# A nanobody against a ribonuclease regulator domain, mutation by mutation

The surface this nanobody covered ran across several β-strands of its target, with helices on one flank and a glutamate-bearing loop on the other. The target was the regulator of ribonuclease activity B domain-containing protein from Rheinheimera sp. SA_1. All the structures and binding outcomes here were computed, and none was measured.

Target sequence: MYKINAFIVIYLMFKSCFVTAQGGTIVDELIAENAEVVSRMVADGMNLSIPYEVEFIAVFPTEEAADQVAMLYVVDSKAGNKFKNIETRPGEEGEMELLLVKSMLVTAPGITEFEIQLIERAKMHGGYADGWGVLSE

Starting nanobody: QVQLVESGGGLVQAGGSLRLSCAASGSFPIRFRRGWYRQAPGKQRELVAAIRRRGYPYYADSVKGRFTLSRDNAKNTVYLQMNSLKPEDTAVYYCNVDGARQYWGQGTQVTVSS

Co-folded model of the target and the binder:
Amino acid sequence: MYKINAFIVIYLMFKSCFVTAQGGTIVDELIAENAEVVSRMVADGMNLSIPYEVEFIAVFPTEEAADQVAMLYVVDSKAGNKFKNIETRPGEEGEMELLLVKSMLVTAPGITEFEIQLIERAKMHGGYADGWGVLSE
Amino acid sequence: QVQLVESGGGLVQAGGSLRLSCAASGSFPIRFRRGWYRQAPGKQRELVAAIRRRGYPYYADSVKGRFTLSRDNAKNTVYLQMNSLKPEDTAVYYCNVDGARQYWGQGTQVTVSS
């Protein structure tokens, strides 16, 4: 009874977040959206048993804010949580974007976990997470 | 391979309406910024409207109040409702997905006669 396999732990963590969402939190909307997106990727025939270069975007009002959050990911990458790319770039309406590219398995729990961290880090600097996607070949 | 398929262009009289559609096919998720650009003969391609995952759509000043951008995530489709069309709206309209790189449709012709 003490040893729970990774699937059960991940499921319970995901279910717990979903139950908390009965109050309408952004986290619960995110979990539902990501599960739907991943389901469509599978229905479209993607092989999700292999890793992909997953892109994540956050948006900030200033270059300084975007750079501060980018540095948090630079530190993570140097500490072993590697990123293929960490880039700040101007948007089209005067905002700044942070682009993060990470090689990872595409799963609803894994994507959501990363997005929650990005949301929290971005929020501390006046920004928000804007979405994710997979580079298509 | 992602494909962006525009539809809904055509010939319309000034003051008329058209609705453009941009369906994204393949396995590429549509969570990135989606938008419409247009290019009139002899002019540079210009941004018309764009929508991010959350927030309100952006509109160029020349179309604000006349054009409405919306998205249908279930159909993987973005729409541009164009009302009160003017001859200066005549252009080839291109849909766009803006991620780490830009993806473009092949374009749909909109012609507004006076």

Numbering is sequential along each chain and follows no antibody scheme. In the starting model, the binder's CDR1 lay against the target strand carrying Trp132 to Val134, while the CDR2 arginines at 52, 53 and 54 paired with target carboxylates. The CDR3 backbone hydrogen-bonded to the target's Glu55 and Arg89. A script chose the mutations, making each mutant from the best design so far.

## R52K and R54H

As a result of R52K and R54H, predicted affinity fell below that of the starting design. In CDR2, Arg52 had formed salt bridges with the target's Glu95, Glu97 and Asp130, and Arg54 with its Glu29 and Glu33. The mutant could not be placed reliably. Lysine lacks arginine's broad guanidinium group and histidine is mostly neutral, so either change could have been responsible.

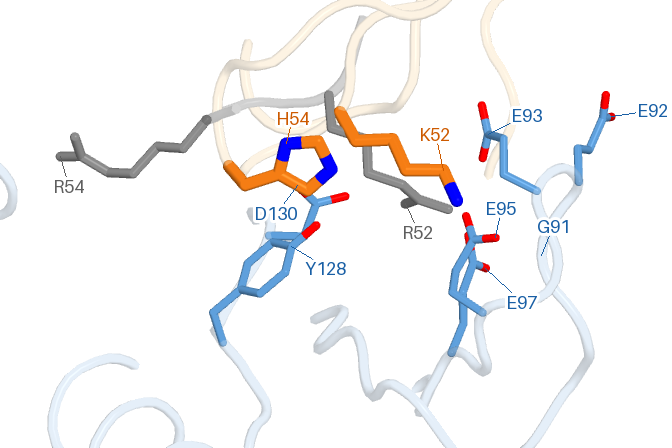
R52K and R54H laid onto the earlier pose near target Glu95, Glu97 and Asp130, with old side chains gray, new ones orange and target residues blue. Each close-up shows one of several predicted models, with close polar atoms joined by dashes; some don't hold up in repeat predictions, and the text doesn't count them.

## R33T

With R33T swapped in, the nanobody ended up a weaker predicted binder than the start. Arg33 in CDR1 had rested against the target's Glu92 and formed a salt bridge with its Glu93. No dependable pose emerged, but a short, neutral threonine presumably could not replace that pairing.

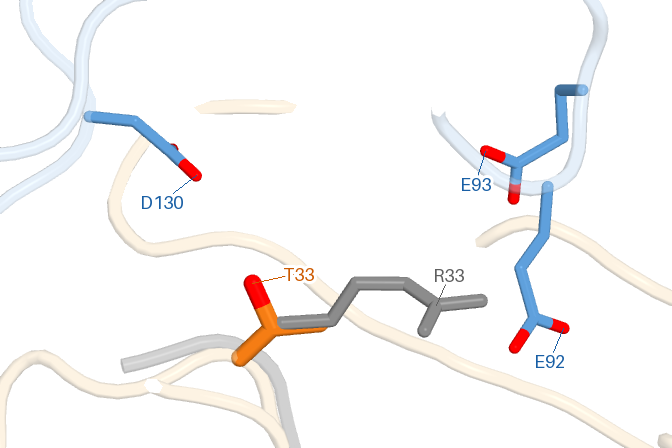
R33T laid onto the earlier pose, beside target Glu92, Glu93 and Asp130.

## F32D and R54S

Checked in silico, F32D with R54S looked like a downgrade. Phe32 in CDR1 had nestled among the target's Glu55, Ile57, Trp132 and Gly133. Aspartate would bring a negative charge to this already acidic area, while serine would forfeit the salt bridges of binder Arg54. The binding mode was uncertain, and the two effects could not be separated.

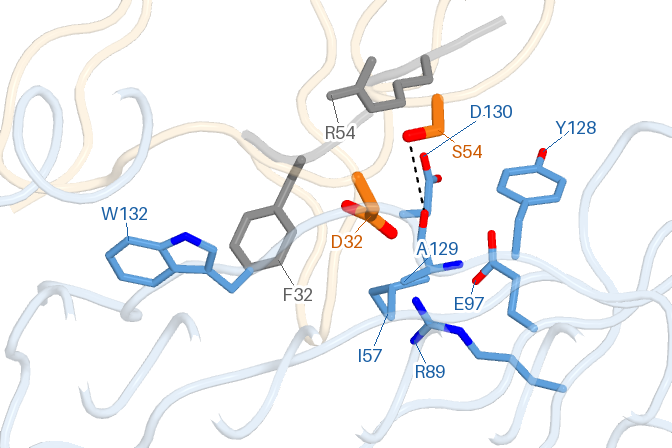
F32D and R54S, with target residues including Ile57, Tyr128, Asp130 and Trp132.

## R33H

Computed against the starting design, R33H came out negative for binding. Like threonine, histidine at this CDR1 position gave no trustworthy complex. Both results suggested that reaching the target's Glu93 called for a long, positively charged side chain.

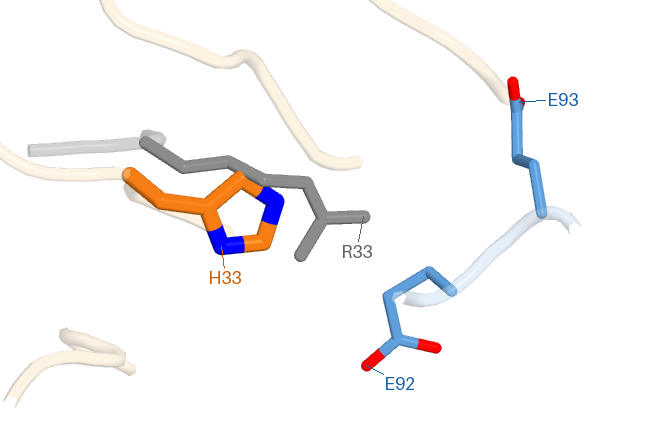
R33H beside target Glu92 and Glu93.

## F32E and Y103I

What F32E and Y103I did to predicted binding was reduce it. Tyr103 in CDR3 had only grazed the target's Leu135 and Ser136, whereas binder Phe32 had been well seated. A carboxylate next to target Glu55 was the likelier culprit, although neither mutation was tested alone and the new contacts could not be established.

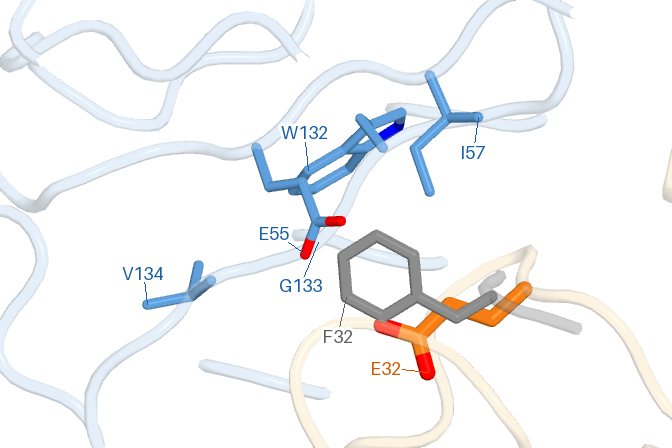
F32E among target Glu55, Ile57 and Trp132 to Val134.

## F32G

As a result of F32G, predicted affinity decreased. Glycine removed the ring that had lain against the target's Ile57 and Trp132, and again the pose was unresolved. Since no charge was added, lost packing or a looser CDR1 was the plausible cause. The start remained the best design so far.

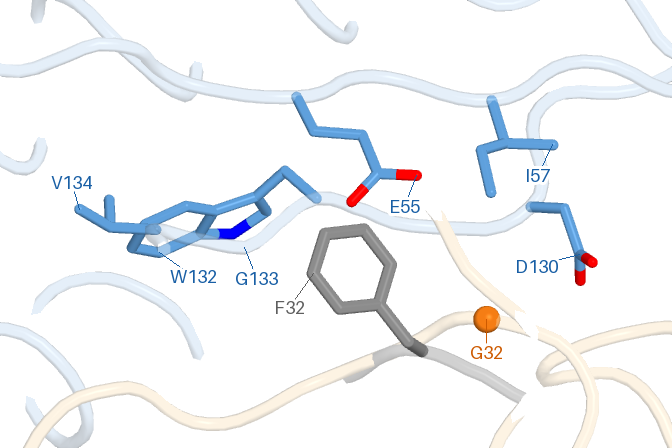
F32G with target Glu55, Ile57, Trp132 and neighbouring residues.

## P29F

Swapping in P29F made the nanobody a far stronger predicted binder, and the mutation was carried forward. Pro29 in CDR1 had touched the target's Gly133; the phenylalanine lay against its Leu135. Binder Val2 also reached that leucine, and binder Phe28 settled onto the target's helical Arg40 and Met41, although binder Arg31 left target Val37. The gain may have come both from added hydrophobic surface and from freeing the loop of proline's constraint.

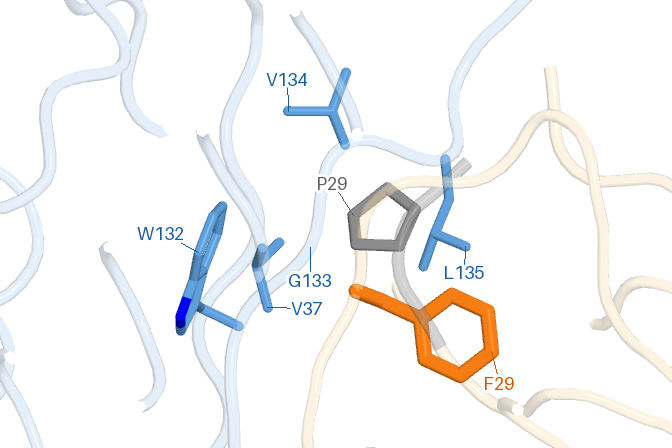
P29F near target Val37 and Trp132 to Leu135.

## F28L and G99L

In silico, F28L with G99L looked like a severe downgrade from the P29F design. Phe28 in CDR1 had contacted the target's Arg40, Met41, Asp44 and Met46 and made a main-chain hydrogen bond with its Val134. Leucine merely brushed that valine. In CDR3, the new Leu99 kept glycine's backbone bond to target Arg89. The pose shifted, and binder residues 29, 30 and 32 lost packing too. This pointed toward the missing ring, without clearing G99L.

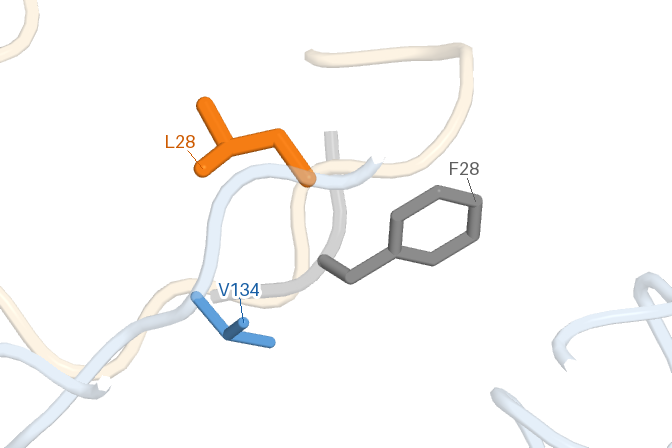
F28L near target Val134, with the old binder laid onto the new pose.

## R54L

Compared with the best design so far, R54L was computed to be strongly negative for binding. By this stage Arg54 in CDR2 only skimmed the target's Ile26 and Glu29, and leucine did little more at its Ala129 and Asp130. Those contacts did not explain so large a drop. Farther off, CDR1 gained a hydrogen bond to target Asn34 but lost its backbone bond to target Val134 and some packing.

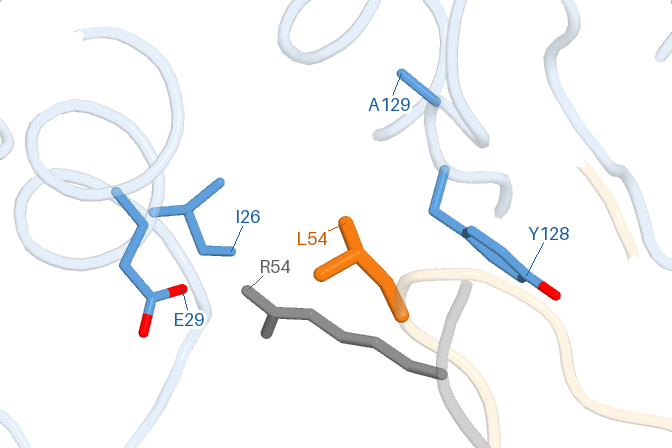
R54L with target Ile26, Glu29, Tyr128 and Ala129.

## R54Y

What R54Y did to predicted binding was essentially nothing, and it was not kept. Tyrosine exchanged arginine's glancing contacts for packing against the target's Tyr128. A positive charge was therefore dispensable at binder position 54 in this design, and charge loss alone could not account for the leucine result.

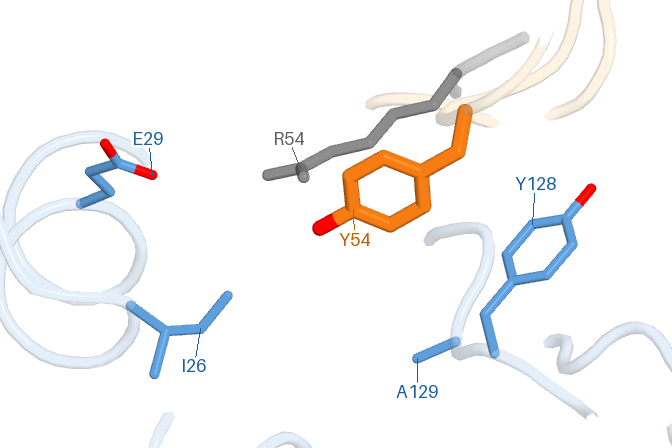
R54Y with target Ile26, Glu29, Tyr128 and Ala129.

## I30G

As a result of I30G, predicted affinity increased, and this mutant became the best design so far. Ile30 in CDR1 had leaned on the target's Glu33, Val37 and Trp132, with a main-chain bond to the tryptophan, whereas glycine made only faint contact. However, binder Phe29 took over the target's Arg40 and Met41 from Phe28, and binder Ser27 met target Ser136. Glycine's backbone freedom probably let the loop reseat itself, outweighing the lost packing.

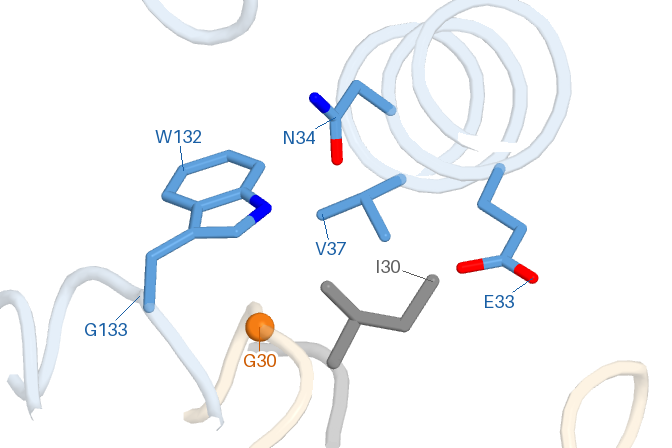
I30G near target Glu33, Asn34, Val37, Trp132 and Gly133.

## R33K and A100P

With R33K and A100P swapped in, the nanobody ended up a far weaker predicted binder. Lys33 in CDR1 paired with target Glu92, where arginine had paired with Glu93. Pro100 in CDR3 kept alanine's packing against the target's Glu55 and Leu99 and its bond to Arg89. Having no amide hydrogen, it understandably lost the backbone bond to that glutamate. Binder Val2 and Phe32 also left target Leu135, despite gains elsewhere. Either mutation, or both, could have done the damage.

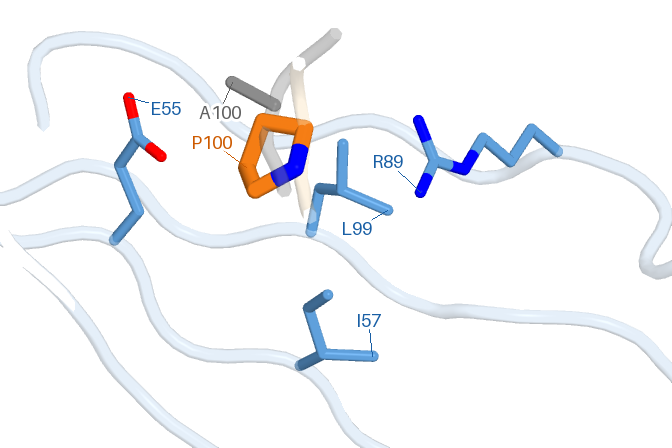
A100P among target Glu55, Ile57, Arg89 and Leu99.

## D98R and Q102S

Checked computationally, D98R with Q102S looked like an upgrade, and both were carried forward. Asp98 in CDR3 had paired with the target's Arg89 but sat close to its Glu97. Arginine reversed that arrangement, accepting a like charge nearby in return for salt bridges to target Glu92 and Glu97 and a hydrogen bond to the Pro90 backbone. Binder Ser102 gave up glutamine's hydrogen bond to target Glu92, while framework Tyr37 gained one. Better charge matching was a reasonable explanation, though this mutant did not isolate it.

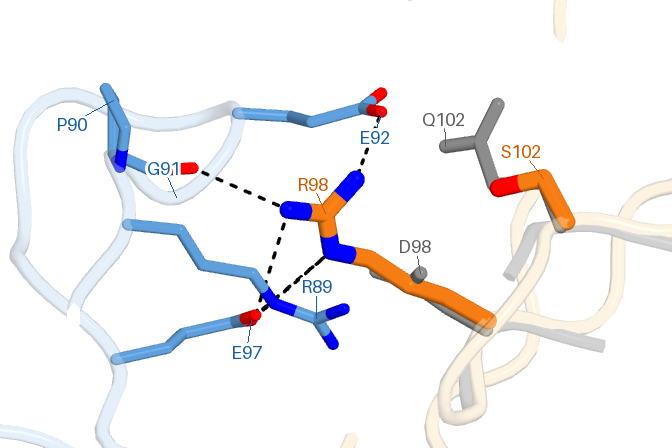
D98R and Q102S near target Arg89 to Glu92 and Glu97.

## R31L

Computed against the best design so far, R31L was flat for binding and was not retained. Arg31 in CDR1 had formed a salt bridge with the target's Glu36; leucine instead lay against its Glu33. Both kept the contact with target Val37 and the main-chain bond to Trp132, which may have mattered more than the charge.

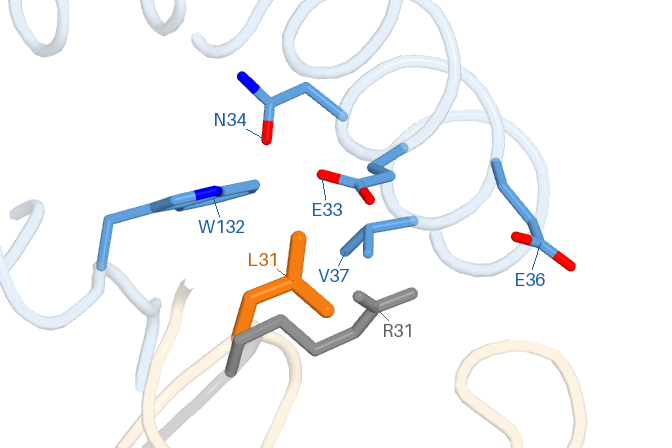
R31L with target Glu33, Asn34, Glu36, Val37 and Trp132.

## F32A

The effect of F32A on predicted binding was to reduce it. The CDR1 ring had covered the target's Glu55, Trp132 and Gly133, whereas alanine scarcely reached the strand. Binder Arg52 also lost its hold on target Val59 and Glu97, though it gained a hydrogen bond to Tyr128. As with glycine, a small residue apparently left this site underfilled.

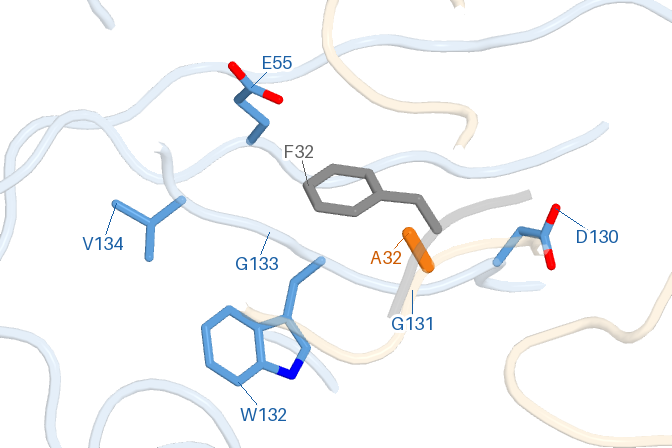
F32A beside target Glu55 and Asp130 to Val134.

## R53S

Following R53S, predicted affinity held, and arginine stayed in the design. This was surprising, because Arg53 in CDR2 had formed salt bridges with the target's Glu33 and Glu115 and a hydrogen bond with its Asn34. Serine kept the backbone bond to target Asp130 and bonded to the Gly131 main chain. Meanwhile binder Arg31 moved from target Glu36 to Glu33 and Asn34, possibly compensating.

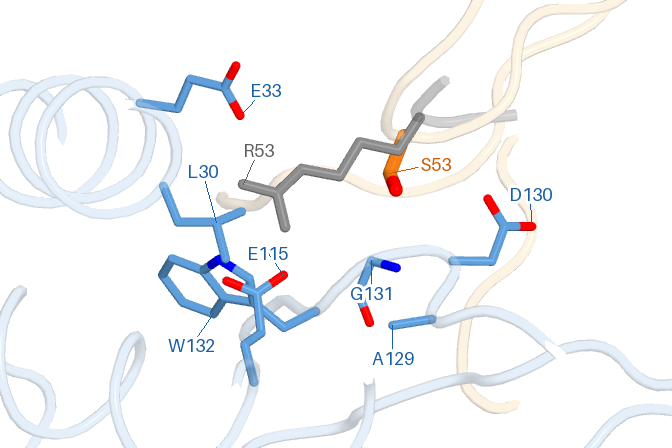
R53S with target residues including Glu33, Glu115, Asp130 and Gly131.

## R98L

Swapping in R98L left a weaker predicted binder. Leucine in CDR3 rested against the target's Arg89 but lost arginine's bonds to its Pro90, Glu92 and Glu97. A new salt bridge from binder Arg33 to target Glu92 evidently did not make up the difference. This single mutation supported a role for the polar contacts of Arg98.

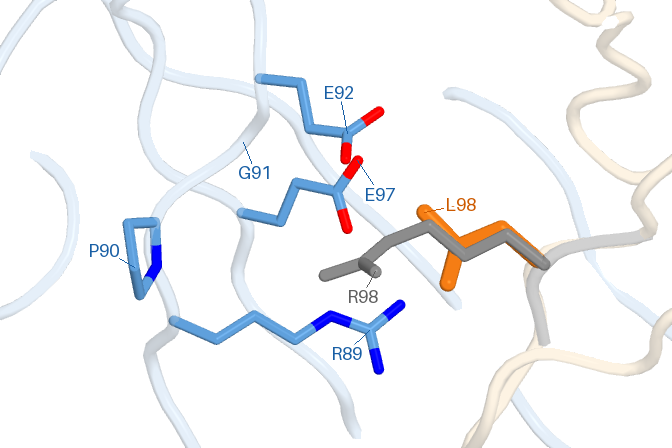
R98L near target Arg89 to Glu92 and Glu97.

## S27A

Checked in silico, S27A looked like a wash and was not adopted. Ser27 in CDR1 had sat against the target's Ser136, while alanine only skirted the end of the target chain, from Val134 to Glu137. This peripheral contact seemed to contribute little.

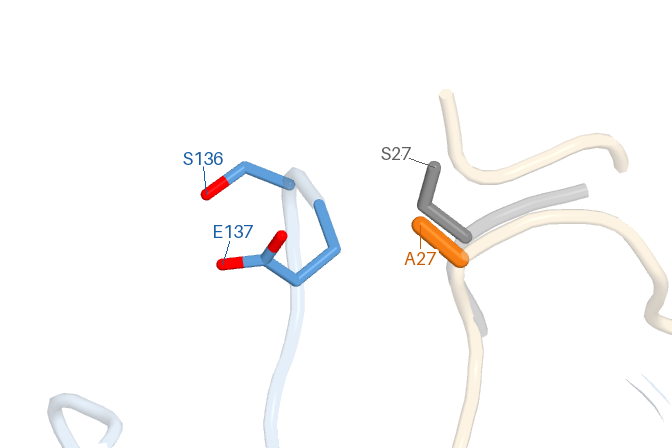
S27A beside target Ser136 and Glu137.

## The resulting design

The best design overall carried P29F, I30G, D98R and Q102S. It was predicted to bind far better than the start, with a confidently modelled interface.

Final sequence: QVQLVESGGGLVQAGGSLRLSCAASGSFFGRFRRGWYRQAPGKQRELVAAIRRRGYPYYADSVKGRFTLSRDNAKNTVYLQMNSLKPEDTAVYYCNVRGARSYWGQGTQVTVSS

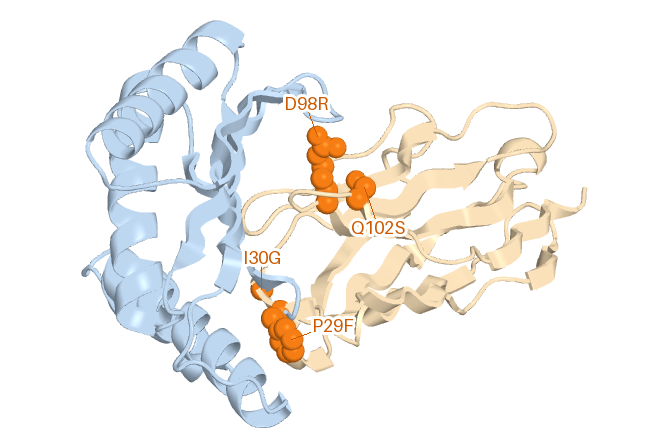
The whole final complex, with the target pale blue, the binder pale orange and side chains that differ from the start as orange spheres.

## What this target wants from a binder

The predictions favored arginines facing the target's acidic stretch from Glu92 to Glu97. The evidence was clearest at binder positions 33 and 98; Arg52 was well connected but was never mutated alone. Charge mattered less at binder positions 31, 53 and 54, which tolerated leucine, serine and tyrosine respectively, each tested separately.

They also favored an aromatic CDR1, with Phe32 against the target's Trp132, Phe29 against its Arg40 and Met41, and a flexible glycine at binder position 30. Backbone hydrogen bonds tied CDR1 to the target's Trp132 and Val134, and CDR3 to its Glu55 and Arg89.

The models argued against small or acidic residues at binder position 32, threonine or histidine at 33, and leucine at 54 or 98. F28L with G99L and R33K with A100P were also combinations to avoid, although blame within each pair remained unsettled.